Nanobody variants against a Chlamydia pneumoniae PDZ domain

The target was the PDZ domain of the probable periplasmic serine endoprotease DegP-like from Chlamydia pneumoniae.

Target sequence: EDGMSALQRVGIRVQNLTPETAKKLGIAPETKGILIISVEPGSVAASSGIAPGQLILAVNRQKVSSIEDLNRTLKDSNNENILLMVSQG

Starting nanobody, numbered sequentially along the chain: QGQLVESGGGLVQPGGSLRLSCADAGDPFNNTIIAWYRQAPGKERELVARINNWDNTAYADFVKGRFTISRDNAKSTLYLQMNSLKPEDTAMYYCARIVLILGGDVDIYWGQGTRVTVSA

Predicted complex (target, then binder):
Amino acid sequence: EDGMSALQRVGIRVQNLTPETAKKLGIAPETKGILIISVEPGSVAASSGIAPGQLILAVNRQKVSSIEDLNRTLKDSNNENILLMVSQG
Amino acid sequence: QGQLVESGGGLVQPGGSLRLSCADAGDPFNNTIIAWYRQAPGKERELVARINNWDNTAYADFVKGRFTISRDNAKSTLYLQMNSLKPEDTAMYYCARIVLILGGDVDIYWGQGTRVTVSA
């Protein structure tokens, strides 16, 4: 199961942050990260205060800067438990 | 198609306050972000503040606590309270609806703008 599908199970859709999108959102253009695109209403993620426009900084206590990092991190872990660290942007 | 309409701009002295409003800023979809941008002469538009349907906010560094974004869902209205205004805040201020698209770019729907001039 790839990282995008694992996050979708908890109600989160994501994409890599590009310099162009970072600039549009008022984020420093050199910022690397995984941008939250949408959160399913009523999901675990929504109940936890996770929202579109936030960046995922770490998954299961490991820093991530791309969806490839996310996939690598989740390959090594129990997919039933996902711990996210997010920023307000 | 709803059109974003800004109001509340004007001429103000340094240190003064203005409250900008944006009509039809509400969006029943949970995947949108509503924002204020500004554009000074000769510069690119830049984000001032943004807010999502969960009331999470983000501000540009230059705001430094002087501006507050908020919204009234019942009136579908977005606000920007601007305090401690400085001459460098002089710009056209735009309300915007930001739509993040899975696998795609960011779509931004702009209002017409309202002018803010901060001058002695």

All structures and effects on binding described here were computed, so they are plausible estimates and not measurements.

Step 1. The Ile33Asp variant's predicted affinity fell sharply. Ile33, in the binder's CDR1, had only grazed target Pro52 and Gly53, yet with aspartate the complex could not be modelled reliably. A charge may have been costly beside this uncharged patch. The starting sequence remained the working design.

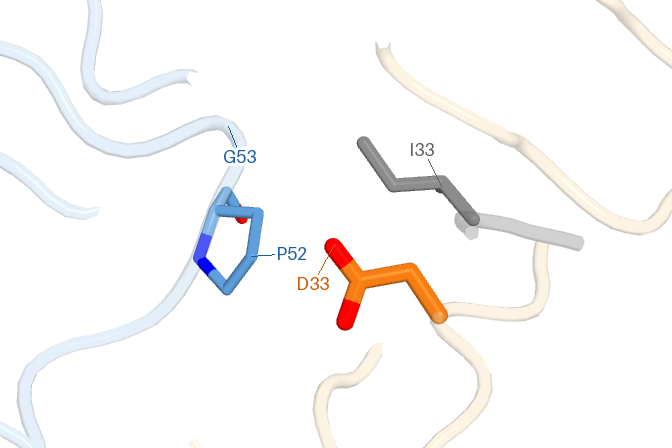
Ile33Asp beside target Pro52 and Gly53, with the old side chain gray, the new one orange and target residues blue. These views use one predicted model apiece and draw its polar contacts as dashes; a bond that most other predictions lack is treated as absent in the text.

Step 2. The Ile101Val variant brought no real predicted gain or loss, and was set aside. In CDR3, isoleucine brushed target Gln15 and Ile37, while the shorter valine reached only Gln15. The missing methyl group apparently mattered little.

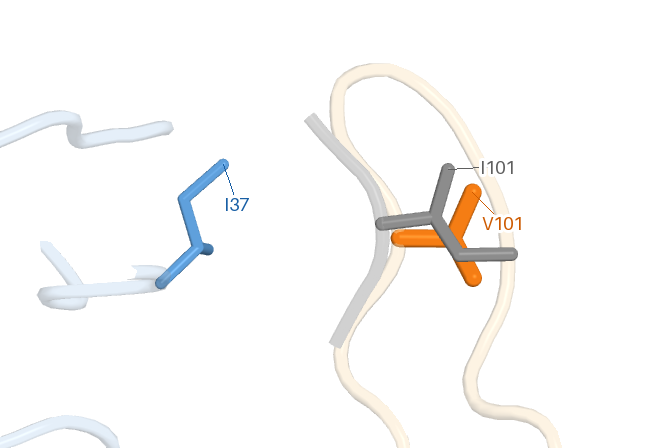
Ile101Val with target Ile37.

Step 3. The Arg50Gly change seemed to hurt predicted binding badly. Arg50 in CDR2 had rested against target Leu25 and hydrogen-bonded to its backbone. Glycine has no side chain for either job, which probably explained why no dependable binding arrangement emerged.

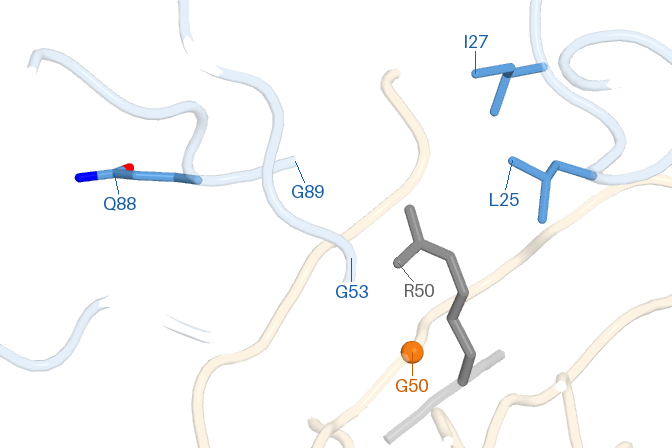
Arg50Gly with target Leu25, Gly53 and Gln88.

Step 4. For the binder carrying Ile33Tyr/Arg50Leu/Ala58Thr, modelled association was strongly disfavored relative to the working design. Its placement on the target was uncertain. Leucine could not supply arginine's hydrogen bond to target Leu25, tyrosine added bulk near target Pro52, and threonine enlarged a CDR2 residue that had skimmed target Gln88 and Gly89. Any of these could have contributed.

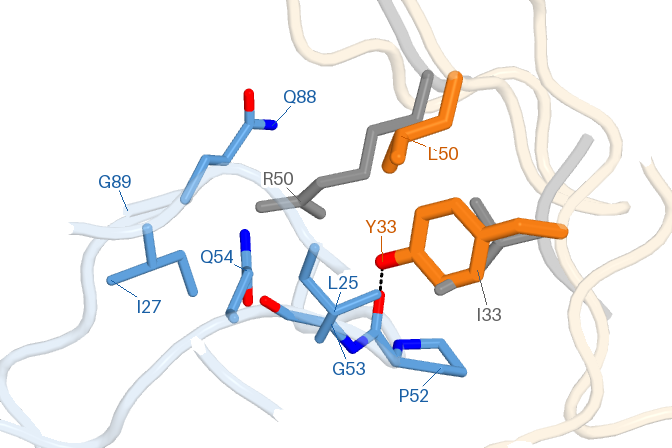
Ile33Tyr/Arg50Leu with target Leu25, Pro52, Gly53 and Gln88.

Step 5. Computed for Leu100Trp: much weaker binding. Leu100 in CDR3 had nestled against target Ile37 and Pro52, and the variant gave no trustworthy complex. Since tryptophan is also hydrophobic, its size or shape was the likelier problem.

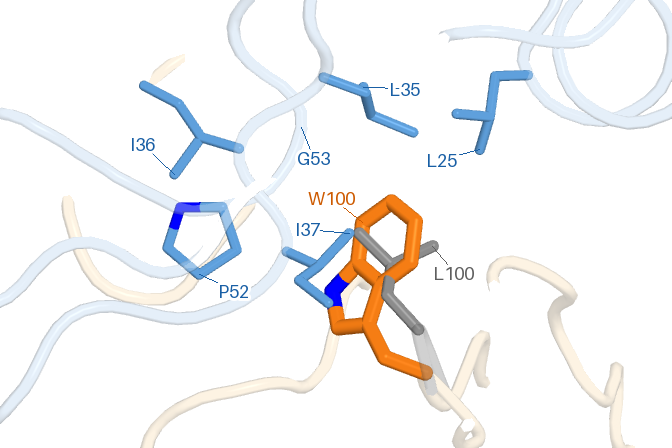
Leu100Trp with target Leu25, Ile37 and Pro52.

Step 6. Asn52Leu/Asn56Glu/Leu100Tyr left the nanobody a far weaker predicted binder, with no well-defined position on the target. In CDR2, it removed the Asn52 amide that had hydrogen-bonded to the backbone of target Pro52, and put a charge where Asn56 had lightly met target Gly49, Ala51, Gln54 and Gln88. A ring at binder position 100 may again have fitted poorly, but the effects could not be separated.

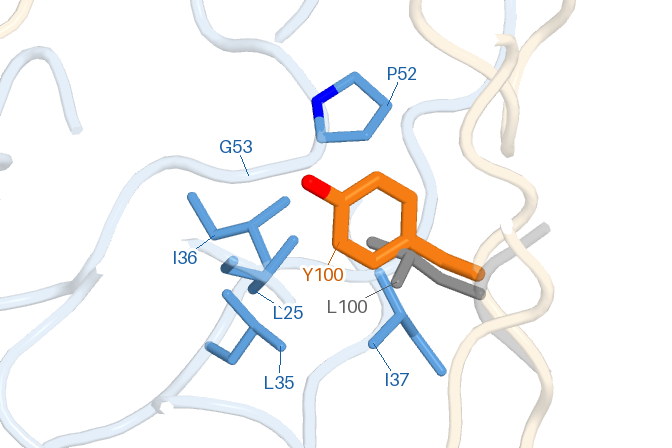
Leu100Tyr with target Leu25, Ile37 and Pro52.

Step 7. The Asn31Thr/Arg50Val/Leu100Lys variant's expected affinity dropped steeply. The original residues had contacted target Ser38, Leu25 and the Ile37/Pro52 patch, respectively, and the new contacts could not be assigned. Losing arginine's hydrogen bond and bringing a charge to a nonpolar surface were both plausible causes.

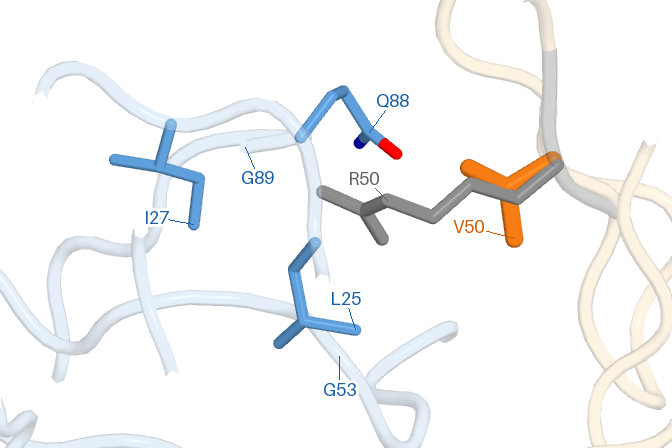
Arg50Val, overlaid on the working design's pose, with target Leu25, Gly53 and Gln88.

Step 8. The Trp54Phe variant came out about even in predicted binding and was not kept. Tryptophan in CDR2 had lain against target Val39, Ala51 and Pro52, whereas phenylalanine lay against Ala46, Gly49 and Ala51. Binder Asn30 also gained a main-chain hydrogen bond with target Val39. The site appeared to accept either ring.

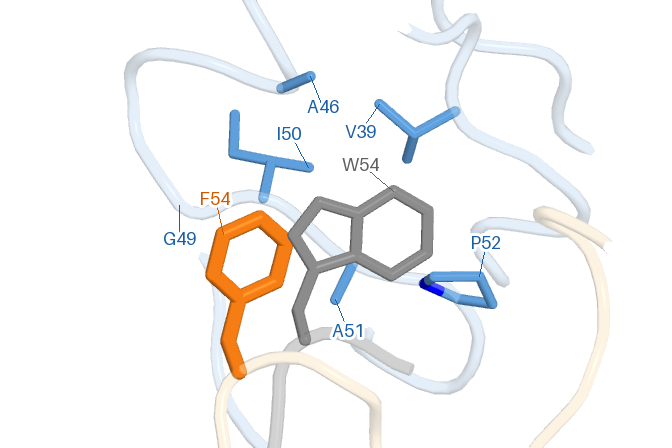
Trp54Phe with target Val39, Ala46, Gly49, Ala51 and Pro52.

Step 9. The Asn52Ser/Asn56Thr/Ile98Arg change seemed very damaging to modelled binding, and no convincing complex formed. Serine may have been too short to reach the backbone of target Pro52, while threonine altered a marginal contact. In CDR3, arginine put a long, charged side chain where Ile98 had leaned on target Leu25. No single substitution could be blamed.

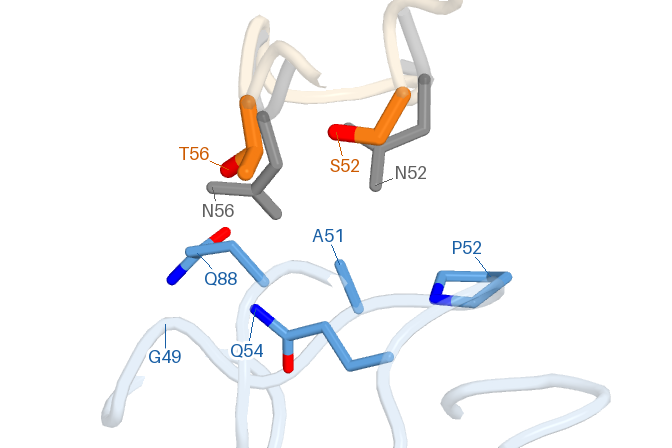
Asn52Ser/Asn56Thr, overlaid on the working design's pose, with target Ala51, Pro52, Gln54 and Gln88.

Step 10. For the binder carrying Val106Pro, predicted association was favored over the working design. Proline kept valine's packing against target Thr21 and Lys24, and its backbone gained a hydrogen bond to Lys24. Elsewhere, binder Asn30 gained packing and a main-chain hydrogen bond with target Val39, and the backbone of binder Ile101 bonded to target Gln15. Proline restricts backbone motion and may have held CDR3 in a suitable shape. This became the working design.

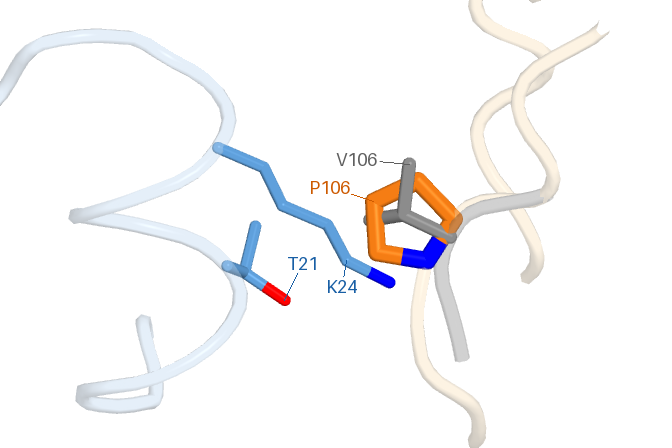
Val106Pro with target Thr21 and Lys24.

Step 11. Computed for Pro106Asp: essentially unaltered binding. Aspartate replaced proline's contacts with a hydrogen bond to target Thr21 and a salt bridge to Lys24. Binder Asn30 let go of target Val39, while binder Asn31 bonded to that residue's backbone and Leu100 reached target Leu35. Gains and losses apparently cancelled, and proline stayed.

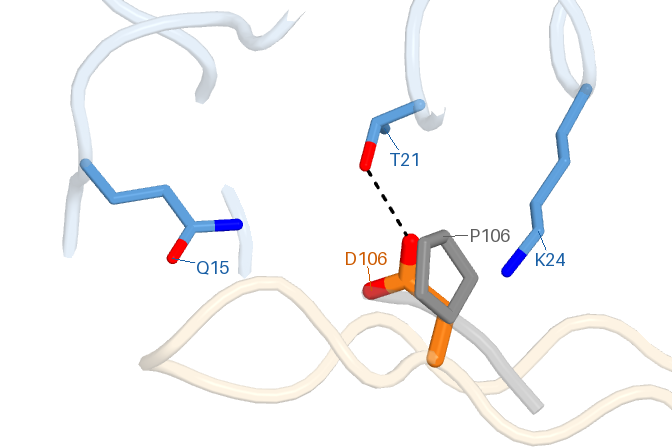
Pro106Asp with target Gln15, Thr21 and Lys24.

Step 12. Trp54Gln left the nanobody a far stronger predicted binder and was carried forward. In the working design, tryptophan had been resting on target Ala46, Gly49 and Ala51. Glutamine kept the packing with Gly49 and Ala51 and hydrogen-bonded to the backbone of Ala46. A close approach of like charges, binder Asp105 and target Glu20, also disappeared. Since phenylalanine had made little difference earlier, the benefit probably owed more to the amide than to smaller size alone.

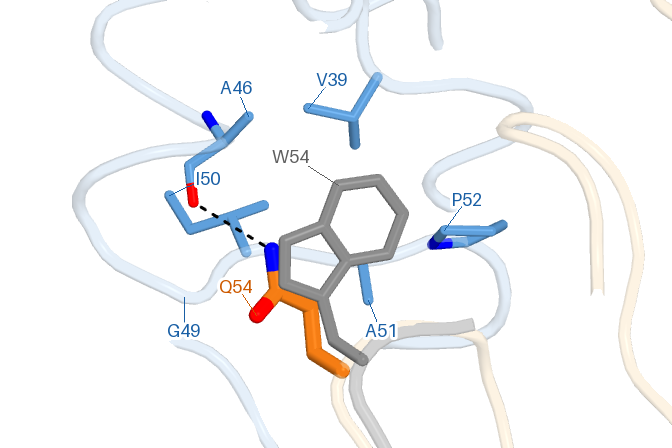
Trp54Gln with target Ala46, Gly49 and Ala51.

Step 13. The Phe29Gly variant's predicted affinity was maintained. Both residues at this CDR1 position made only glancing contact with target Pro52, so the ring seemed dispensable for binding. The working design did not change.

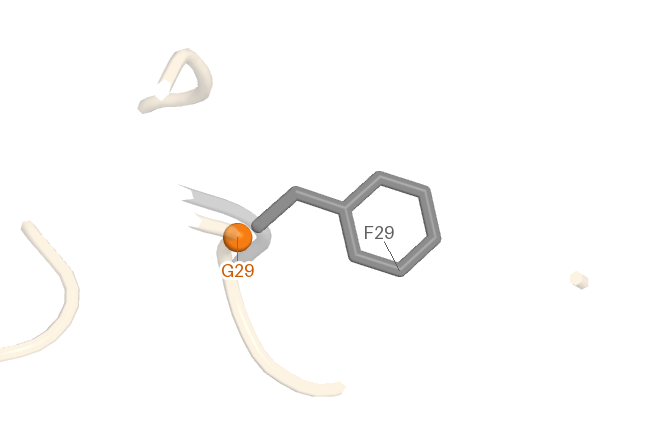
Phe29Gly, with no target residue near enough to be drawn.

Step 14. The Phe29Gly/Asn30Glu/Ile33Leu variant was a keeper, predicted to bind better, and became the working design. Gly29 stayed peripheral. Glu30 retained the main-chain hydrogen bond with target Val39 and the packing against Pro41, though not asparagine's side-chain bond to Val39. Leu33 extended isoleucine's packing from target Pro52 to Gly53 as well. In CDR3, Leu100 gained contact with target Leu25 and Asp105 bonded to target Thr21, while Pro106 lost its packing against target Lys24. Phe29Gly alone had been neutral, which pointed to the other substitutions or the combination, without isolating either.

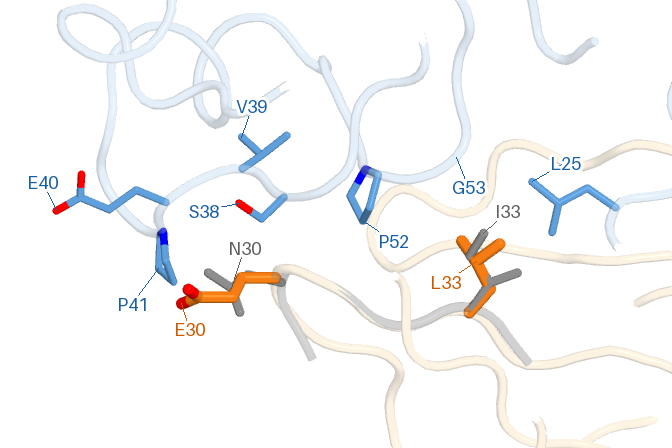
Asn30Glu/Ile33Leu with target Val39, Pro41, Pro52 and Gly53.

Step 15. The Arg50Val change seemed to hurt computed binding and was dropped. By then, Arg50 was hydrogen-bonding to the backbones of target Leu25, Gly53 and Gln88 while lying against Leu25. Valine made no lasting contact. Binder Asn52 also lost its bond to target Pro52, and binder Asn56 and Ala58 their packing against target Gln88, suggesting that arginine helped seat the surrounding CDR2.

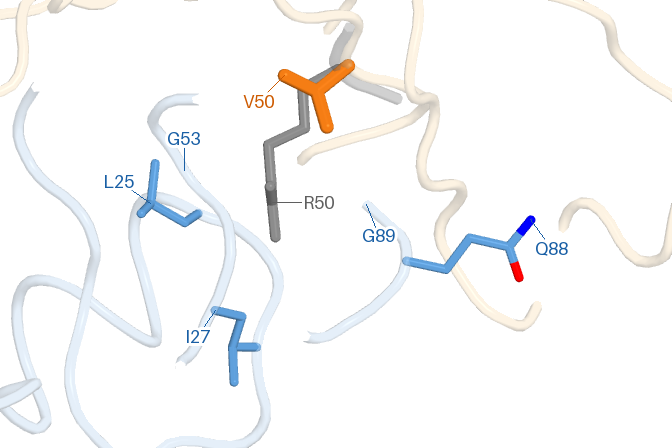
Arg50Val with target Leu25, Gly53 and Gln88.

Step 16. For the binder carrying Gly29Tyr/Asn53Ser/Leu102Lys, predicted association was disfavored relative to the working design. Binder positions 29 and 53 stayed at the fringe near target Pro52, and Lys102 met target Ile37 as leucine had. Binder Ala58 lost its packing against target Gln88, and Pro106 its backbone bond to target Lys24. Lysine may have suited the nonpolar Ile37 less well, but the contacts did not identify a cause.

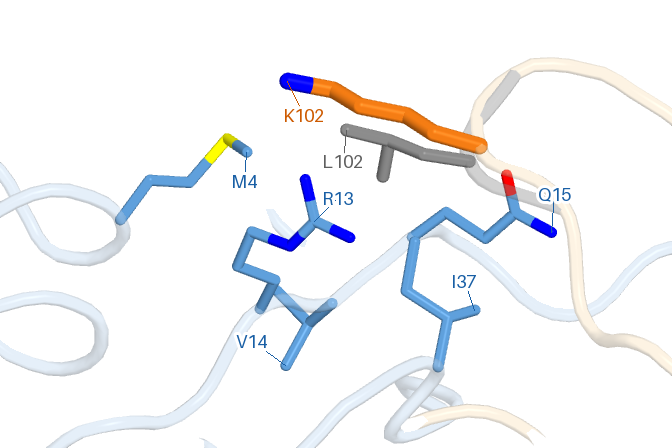
Leu102Lys with target Arg13, Gln15 and Ile37.

The best design overall came from step 14. It carried Phe29Gly/Asn30Glu/Ile33Leu/Trp54Gln/Val106Pro and was predicted to bind far better than the start, with a confidently modelled interface.

Final sequence: QGQLVESGGGLVQPGGSLRLSCADAGDPGENTLIAWYRQAPGKERELVARINNQDNTAYADFVKGRFTISRDNAKSTLYLQMNSLKPEDTAMYYCARIVLILGGDPDIYWGQGTRVTVSA

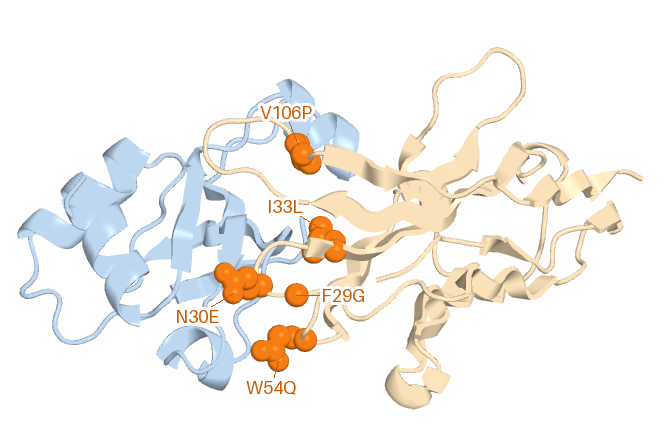
The whole final complex, with the target pale blue, the binder pale orange and side chains that differ from the start as orange spheres.

Taken together, the predictions favored a binder that offered hydrogen bonds to this target's exposed backbone. In CDR2, that meant long-reaching Arg50 for target Leu25, Gly53 and Gln88, and glutamine over an aromatic ring at position 54 for target Ala46. Binder Asn52 did the same for target Pro52, although it was never varied alone.

For the nonpolar surface around target Leu25, Ile37 and Pro52, the predictions favored medium-sized aliphatic side chains: binder Leu33, Ile98 and Leu100. At binder position 106, facing target Thr21 and Lys24, proline beat valine, and aspartate did about as well as proline. The CDR3 backbone bonded to target Gln15, and framework Tyr37, Glu44 and Leu47, all untested, engaged target Lys23 to Gly26. Binder positions 29 and 101 tolerated smaller residues.

The predictions argued against replacing binder Arg50, placing aspartate at position 33 or putting tryptophan at 100. Tyrosine at 100 and positive charges at 98, 100 or 102 also looked best avoided, though that evidence came only from combined substitutions.